Biochemist: A tryptophan stands out at this site, in a loop just after an arginine and a lysine. The target is an MmcQ family protein from Treponema, and the binder is a nanobody.

Target: MKYTMRGGEAKIREMEAIGFVRRDGLYVLRKNLPKSGFFAELAFLPGTDSLDVRVYEKTSGERYAIFDMPGASGPFVSAMRDEVRRIVDDVSGRCVGNADIREKYVSYVEEAFSCRADYPWENTPDYCVFRCGNRKWFALVMRITLRQLGLEGDGNVSVVNLKADAEKISAGLVDRKSVFPAYHMNKKYWITVLLSSATDFDFLCRLTERSYGLVSKR

Starting binder: QVQLVESGGGSVQAGGSLRLSCAASGNVSIIYVMGWFRQGPGKEREGVASIHLRLGLKYYTDSVKGRFTISQDNAKNTIYLQMNSLKPEDTAMYFCAGIVDPDTDGTRVSDVDYWGRGTQVTVSS

A model of the two together, with the target as the first chain:
């Protein structure tokens, strides 16, 4: 089952501090469910607001698929779901920062470039752009789905489209961890960068400065 | 090369409606923004409305907000401008514009890479 972590974006260091370990691009935590003889495995994809939870029987190691069935009811599965909800709420309270990385980024750009975020589109009021003096966009902030980045899952993420050197893009700037092929822009000259706690913020700032330089010279 | 062909212009009384079309042909895949500009008698060409063809993001100049609607049919490489509640001040030659750069609103003449021939819109009192 998938659970939404409330209150902002997850902090990787806090997740590691409570016992999450990296596995195949995910962060995974195992928690015993002491009343049932089962355990829950919580899986987190960096840059999302989502936890994927699977329940297993301790003795057999088999997945308890009834936990995921929408129509399943009864005292046992209901109590298990309540216990899992409490674990998810505790993880969320410990691992989710109060500061929204998107808000931090918008504030950084406004201060560093002496500009204001502009919200020019009625049908996507949470999208914003930052413009050079020539009115071209050097940064486009969006909230998109994991599937729109070519990732599995149903979560949403905040991102920014930035212009970058074509040579650096072809040489591996796109790592599919923090930096992705451009969403709806020319992938030869543009990149999409996660606005998440997993992204090195200083690196994001340097990419933003380079985008400004590339766009403003036109 | 990209060609832009406008249609749908004509004469109408104030308060009336017209719908403009612009069909793009040729190497259309290089175009990220399309829009409408207009030039009234003795005036400079000005941006009216634009649409980012991939993101679906739309812009309108203040004087047409609430009256004009831009839309697209990507299967036909065509954009439309629905003009309602027309005023004599809307009288102009209307030009379709095609823009290669993906990072612009498409509001300035200097942004435009390809122009159509224009279609006349005349609004009488």
């Amino acid at each position: 089952m998938k659970y939404t972590m409330r209150g902002g974006e997850a902090k990787i260091r806090e997740m590691e501090a409570i016992g999450f370990v990296r596995r195949d691009g995910l962060y995974v935590l195992r928690k015993n469910l002491p009343k049932s003889g089962f355990f829950a495995e919580l899986a987190f994809l960096p840059g999302t607001d989502s936890l994927d939870v699977r329940v297993y029987e301790k003795t057999s190691g088999e997945r308890y698929a009834i936990f995921d069935m929408p129509g399943a009811s009864g005292p046992f599965v209901s109590a298990m779901r309540d216990e899992v909800r409490r674990i998810v709420d505790d993880v969320s309270g410990r691992c989710v920062g109060n500061a929204d990385i998107r808000e931090k980024y918008v504030s950084y750009v406004e201060e560093a470039f002496s500009c204001r975020a502009d919200y020019p589109w009625e049908n996507t009021p949470d999208y914003c752009v930052f413009r050079c003096g020539n009115r071209k966009w050097f940064a486009l902030v969006m909230r998109i789905t994991l599937r729109q980045l070519g990732l599995e899952g149903d979560g949403n993420v905040s991102v920014v489209n930035l212009k970058a050197d074509a040579e650096k893009i072809s040489a591996g700037l796109v790592d599919r961890k923090s930096v992705f092929p451009a969403y709806h822009m020319n992938k030869k000259y543009w990149i999409t960068v996660l606005l998440s706690s997993a992204t090195d913020f200083d690196f994001l700032c340097r990419l933003t400065e380079r985008s400004y330089g590339l766009v403003s010279k036109r | 090369q990209v060609q832009l062909v406008e249609s749908g212009g004509g004469s109408v009384q104030a308060g009336g409606s017209l719908r403009l079309s612009c069909a793009a042909s040729g190497n259309v895949s290089i175009i990220y923004v399309m829009g409408w500009f207009r030039q009234g008698p003795g005036k400079e060409r000005e941006g009216v409305a634009s649409i980012h063809l991939r993101l679906g993001l739309k812009y309108y100049t203040d004087s047409v907000k609430g009256r004009f609607t831009i839309s697209q049919d990507n299967a036909k490489n065509t954009i439309y401008l629905q003009m309602n509640s027309l005023k004599p001040e809307d009288t102009a030659m209307y030009f379709c514009a095609g823009i290669v750069d993906p990072d612009t609103d498409g509001t300035r003449v200097s942004d435009v890479d390809y122009w159509g021939r224009g279609t006349q819109v005349t609004v009488s009192s």

How do they meet?

Structural biologist: Every structure and outcome here is a model's prediction, with nothing measured at the bench. Numbering is sequential, with no antibody scheme. That tryptophan is target Trp137, whose backbone hydrogen-bonds to the backbone of binder Asp103 in CDR3. The aspartates of CDR3 pair with target Arg131, Lys136 and Arg218, while CDR1 and CDR2 rest against target loops.

Biochemist: What does Tyr32His + Lys58Leu + Asp101Ile + Asp103Glu do?

Structural biologist: It is a large predicted loss, with no reliable placement on the target. Binder Asp101 originally pairs with target Lys136 and Arg218, which isoleucine cannot do, and glutamate lengthens another partner of Arg218. No single swap can be blamed.

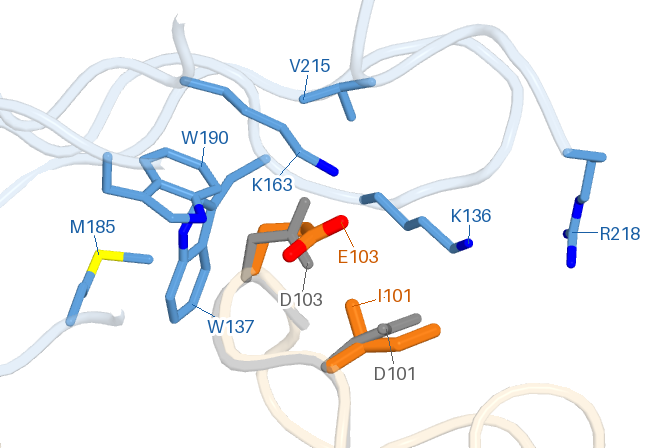
Asp103Glu and Asp101Ile near target Lys136, Trp137 and Arg218, with old side chains gray, new ones orange and target residues blue. Here and below, any dashes link polar atoms that lie close in one sampled model; a bond that most other predictions lack is treated as absent in the text.

Biochemist: And Arg54Leu + Leu57Tyr + Lys58Asp + Arg108Ser?

Structural biologist: Predicted binding is much weaker. In the incumbent, the best design so far, CDR2's Arg54 and Leu57 lie against target His184 and Trp121, and CDR3's Arg108 hydrogen-bonds to the backbone of target Asn134. The variant's position is too uncertain to show which contact matters.

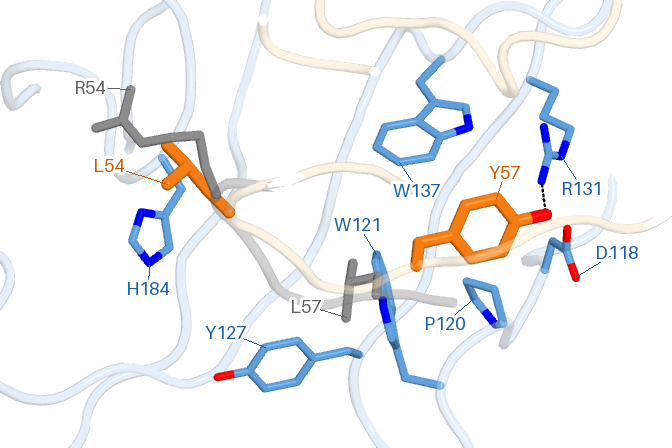
Leu57Tyr and Arg54Leu with target Trp121, Tyr127 and His184.

Biochemist: What about His52Gln + Lys58Glu + Asp101Ala + Asp103Val?

Structural biologist: That is computed to be highly unfavorable, and no clear binding mode emerges. Alanine and valine cannot keep the salt bridges to target Lys136 and Arg218, a plausible cause, though binder His52, which leans on target Trp137, changes too.

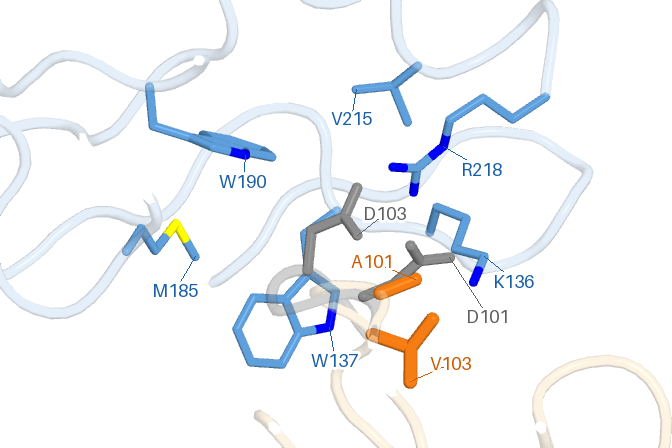
Asp103Val and Asp101Ala, overlaid on the earlier design's pose, near target Lys136 and Arg218.

Biochemist: How does Asp103Gln fare alone?

Structural biologist: It is far less likely to bind, by the model, and finds no dependable fit. The aspartate nestles against target Lys136, Trp137 and Trp190 while pairing with Arg218. Glutamine is polar but longer and neutral, so charge, length or both appear to matter.

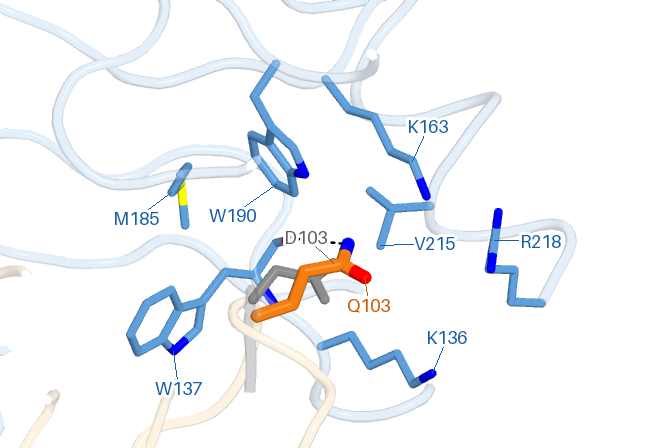
Asp103Gln among target Lys136, Trp137, Trp190 and Arg218.

Biochemist: What comes of Tyr32Thr + Leu57Tyr + Pro102Trp + Asp103Val?

Structural biologist: A large predicted loss, with the new contacts unresolved. Binder Tyr32 in CDR1 originally covers target Met185 and Asn186, and binder Pro102 sits against target Met185 and Trp190. Tryptophan may crowd that spot, but removing binder Asp103 could be enough.

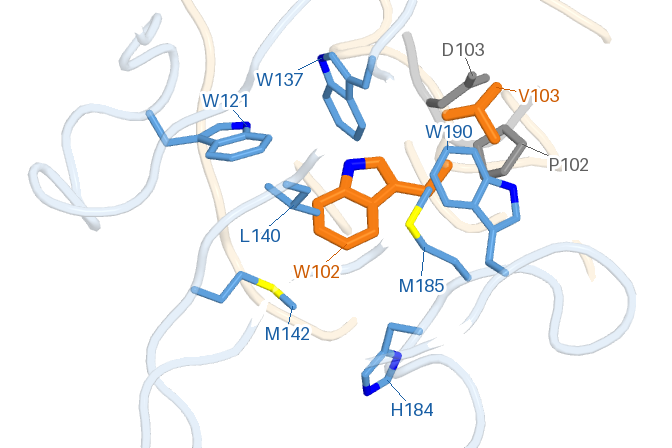
Pro102Trp and Asp103Val with target Trp137, Met185 and Trp190.

Biochemist: And Leu57Tyr + Asp105Met?

Structural biologist: The pair is predicted to diminish binding sharply, leaving no trustworthy arrangement. Binder Asp105 forms a salt bridge with Arg131, on a target strand, and a hydrogen bond to target Trp137. Methionine is poorly suited to either job, although the tyrosine may share responsibility.

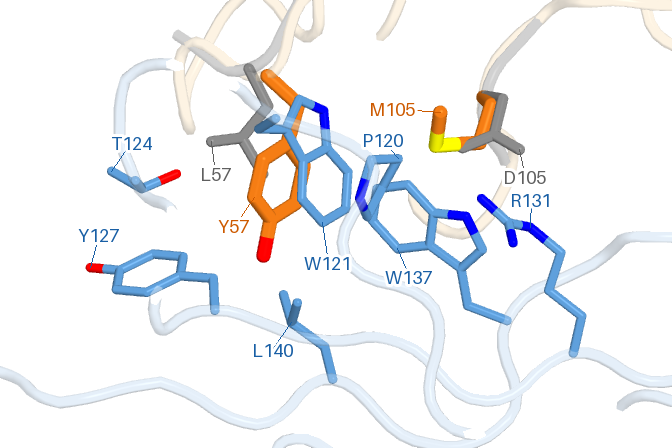
Leu57Tyr and Asp105Met, overlaid on the earlier design's pose, near target Trp121, Arg131 and Trp137.

Biochemist: How about Arg54His + Leu57Val + Arg108Leu + Asp111Tyr?

Structural biologist: This trial is computed to be very unfavorable, so the starting design remains the incumbent. Tyrosine gives up binder Asp111's salt bridge to target Lys136, and the other swaps alter side chains touching target His184, Trp121 and Arg135. Without a credible complex, their effects cannot be traced.

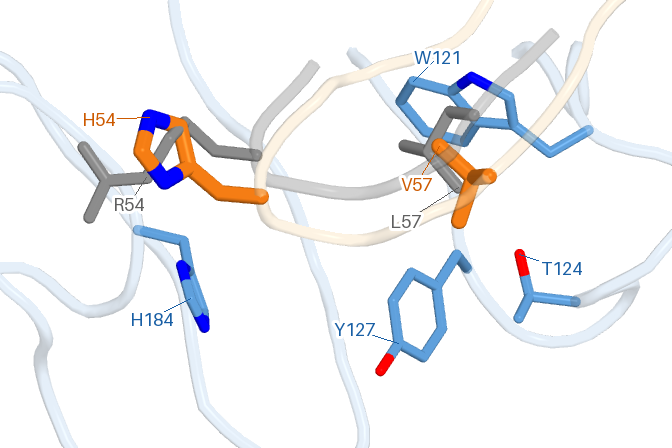
Leu57Val and Arg54His beside target Trp121 and His184.

Biochemist: What does Pro102Asp do?

Structural biologist: It is a predicted gain and becomes the incumbent. Like proline, aspartate lies against target Met185 and Trp190, but it also hydrogen-bonds to Trp190 and the backbone of target Asn186. This seemingly greasy spot apparently offers donors that a carboxylate can use. Elsewhere, binder Leu55 reaches target Tyr183, and binder Asp103 gains a salt bridge to target Lys163 while losing its packing against Trp137.

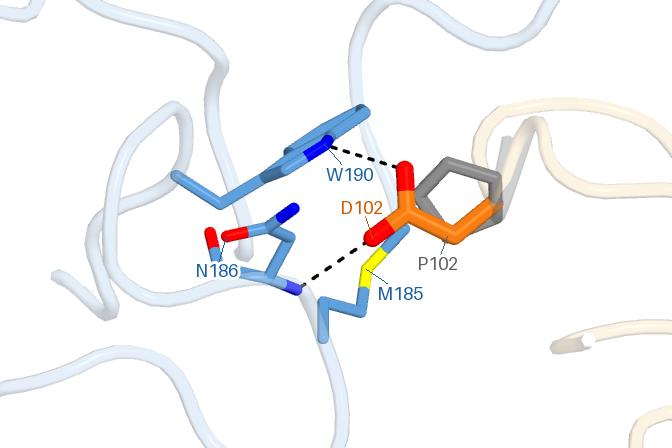
Pro102Asp with target Met185, Asn186 and Trp190.

Biochemist: And Lys58Ala + Val109Ala?

Structural biologist: Predicted binding is stronger, and both swaps carry forward. In CDR2, Lys58 only grazes target Pro120 and Trp121, whereas Ala58 makes a backbone hydrogen bond to Trp121. Binder position 109 has no consistent contact either way, and binder Asp105 loses packing against target Trp137. Shedding a positive charge may suit this basic site, but neither swap is isolated.

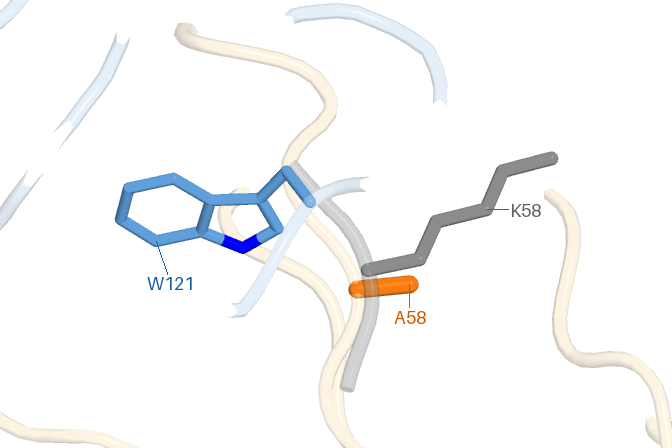
Lys58Ala beside target Trp121.

Biochemist: What about Asp103Gln + Thr104Leu?

Structural biologist: It is predicted to diminish binding greatly. Binder Gln103 keeps the backbone bond to target Trp137 but loses the salt bridges to target Lys163 and Arg218. Binder Leu104 meets target Lys136, where threonine only brushed Trp137, and binder Tyr32 leaves target Met185 and Asn186. Given the earlier result for Asp103Gln alone, added packing seems a poor substitute for that charge.

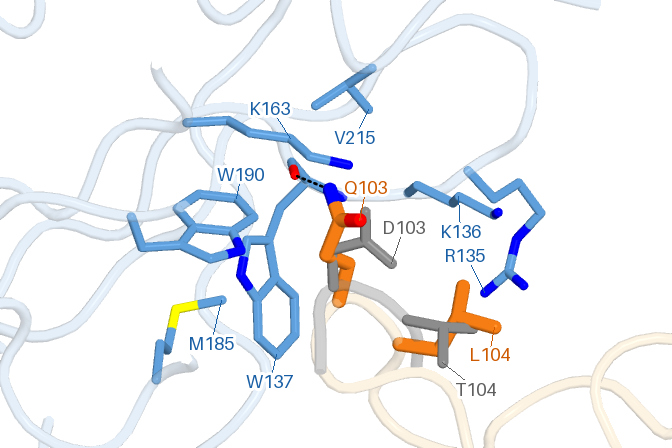
Asp103Gln and Thr104Leu near target Lys136, Trp137 and Lys163.

Biochemist: How does Arg54Lys fare?

Structural biologist: Predicted binding is essentially unchanged, so the incumbent stays. Both long, basic side chains rest against target His184, and they appear interchangeable there.

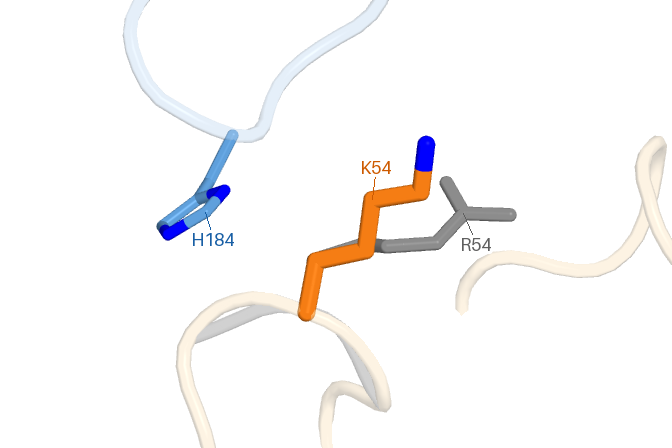
Arg54Lys beside target His184.

Biochemist: And Val33Ile + Arg54Lys + Asp101Glu + Thr107Val?

Structural biologist: The set is computed to be favorable and becomes the incumbent. Binder Glu101 keeps the salt bridge to target Arg218 and now lies against it, but no longer pairs with target Lys136. Binder Lys54 still meets target His184, while binder positions 33 and 107 make no lasting contact before or after. Binder His52 loses its packing on target Trp137, and binder Asp105 a salt bridge to target Arg135. These contacts do not clearly explain the gain.

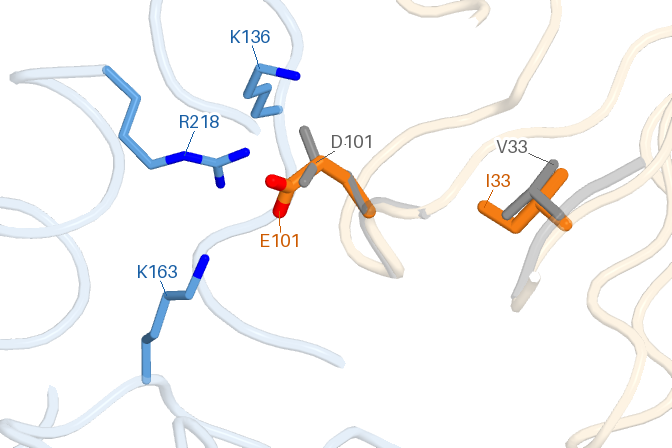
Asp101Glu and Val33Ile with target Lys136, Lys163 and Arg218.

Biochemist: What does His52Leu do?

Structural biologist: It brings a large predicted loss. This CDR2 histidine now only skims the target, while leucine presses against target Trp121 and His184. Meanwhile, binder Asp103 loses its salt bridge to target Lys163, binder Asp105 loses its hydrogen bond to target Trp137, and binder Lys54 approaches the like-charged target Lys187. Leucine may shift the binder at the expense of its polar contacts.

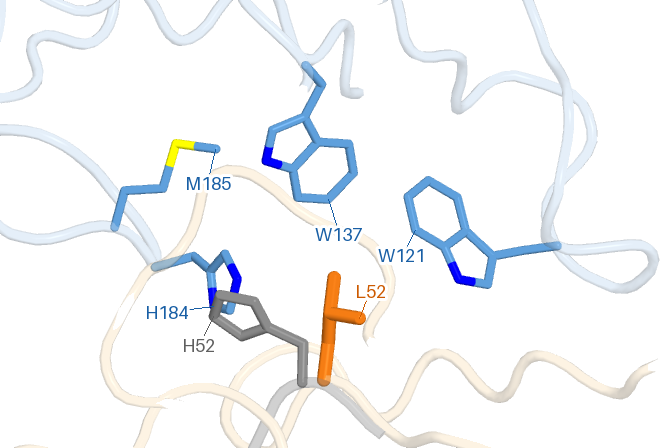
His52Leu among target Trp121, Trp137, His184 and Met185.

Biochemist: And Ala58Met + Thr104Tyr + Asp105Trp + Asp111Trp?

Structural biologist: By the model, that is much less likely to bind. Binder Met58 loses alanine's by now faint contact with target Trp121. Binder Tyr104 and Trp111 lie against target Lys136, and binder Trp105 against target Pro120, Arg131 and Trp137. The replaced aspartates' salt bridges to target Arg131 and Lys136 are gone, suggesting that aromatic bulk does not make up for charge pairing.

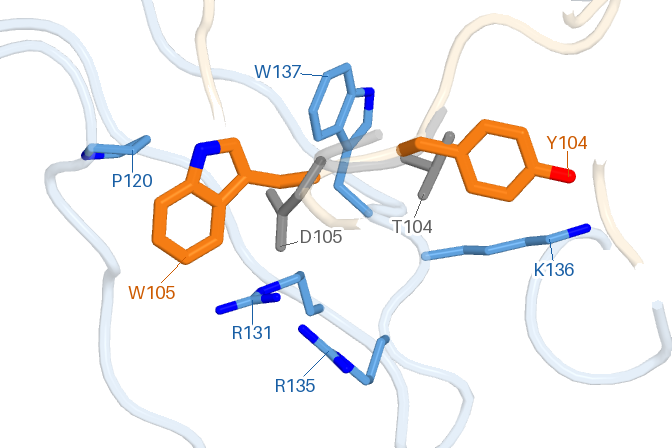
Asp105Trp and Thr104Tyr near target Arg131, Lys136 and Trp137.

Biochemist: Which design is best overall?

Structural biologist: The one carrying Val33Ile + Arg54Lys + Lys58Ala + Asp101Glu + Pro102Asp + Thr107Val + Val109Ala. Its predicted binding is far stronger than the starting design's, and its interface is modelled with confidence.

Final binder: QVQLVESGGGSVQAGGSLRLSCAASGNVSIIYIMGWFRQGPGKEREGVASIHLKLGLAYYTDSVKGRFTISQDNAKNTIYLQMNSLKPEDTAMYFCAGIVEDDTDGVRASDVDYWGRGTQVTVSS

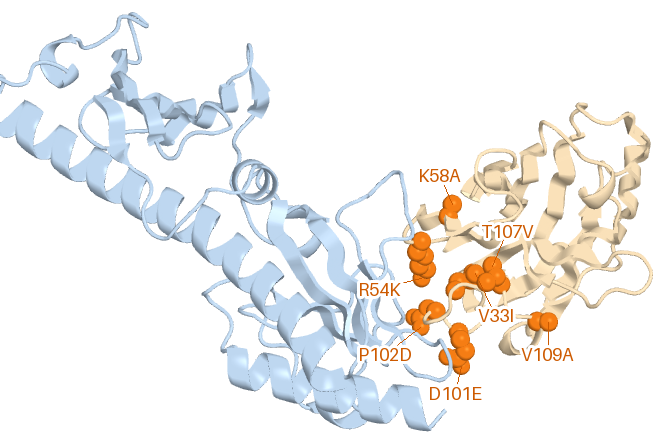
The final complex, with the target pale blue, the binder pale orange and side chains that differ from the start as orange spheres.

Biochemist: So what does this target want from a binder?

Structural biologist: The predictions favor an acidic CDR3. The best-supported positions are binder Asp103, pairing with target Lys163 and Arg218, and binder Asp102, hydrogen-bonding to target Asn186 and Trp190. Binder Glu101, Asp105 and Asp111 pair with target Arg218, Arg131 and Lys136 respectively, though their evidence comes from combined swaps.

Around that core, the favored design keeps aromatic and aliphatic packing from binder Tyr32, Leu55, Leu57 and Tyr59 against the target loops bearing Trp121 and Met185. On the binder, position 54 accepts arginine or lysine, and alanine is accommodated at 58. The predictions argue against neutralizing Asp103, trading the other CDR3 acids for hydrophobic bulk, or replacing His52 with leucine, however lightly that histidine seems to touch.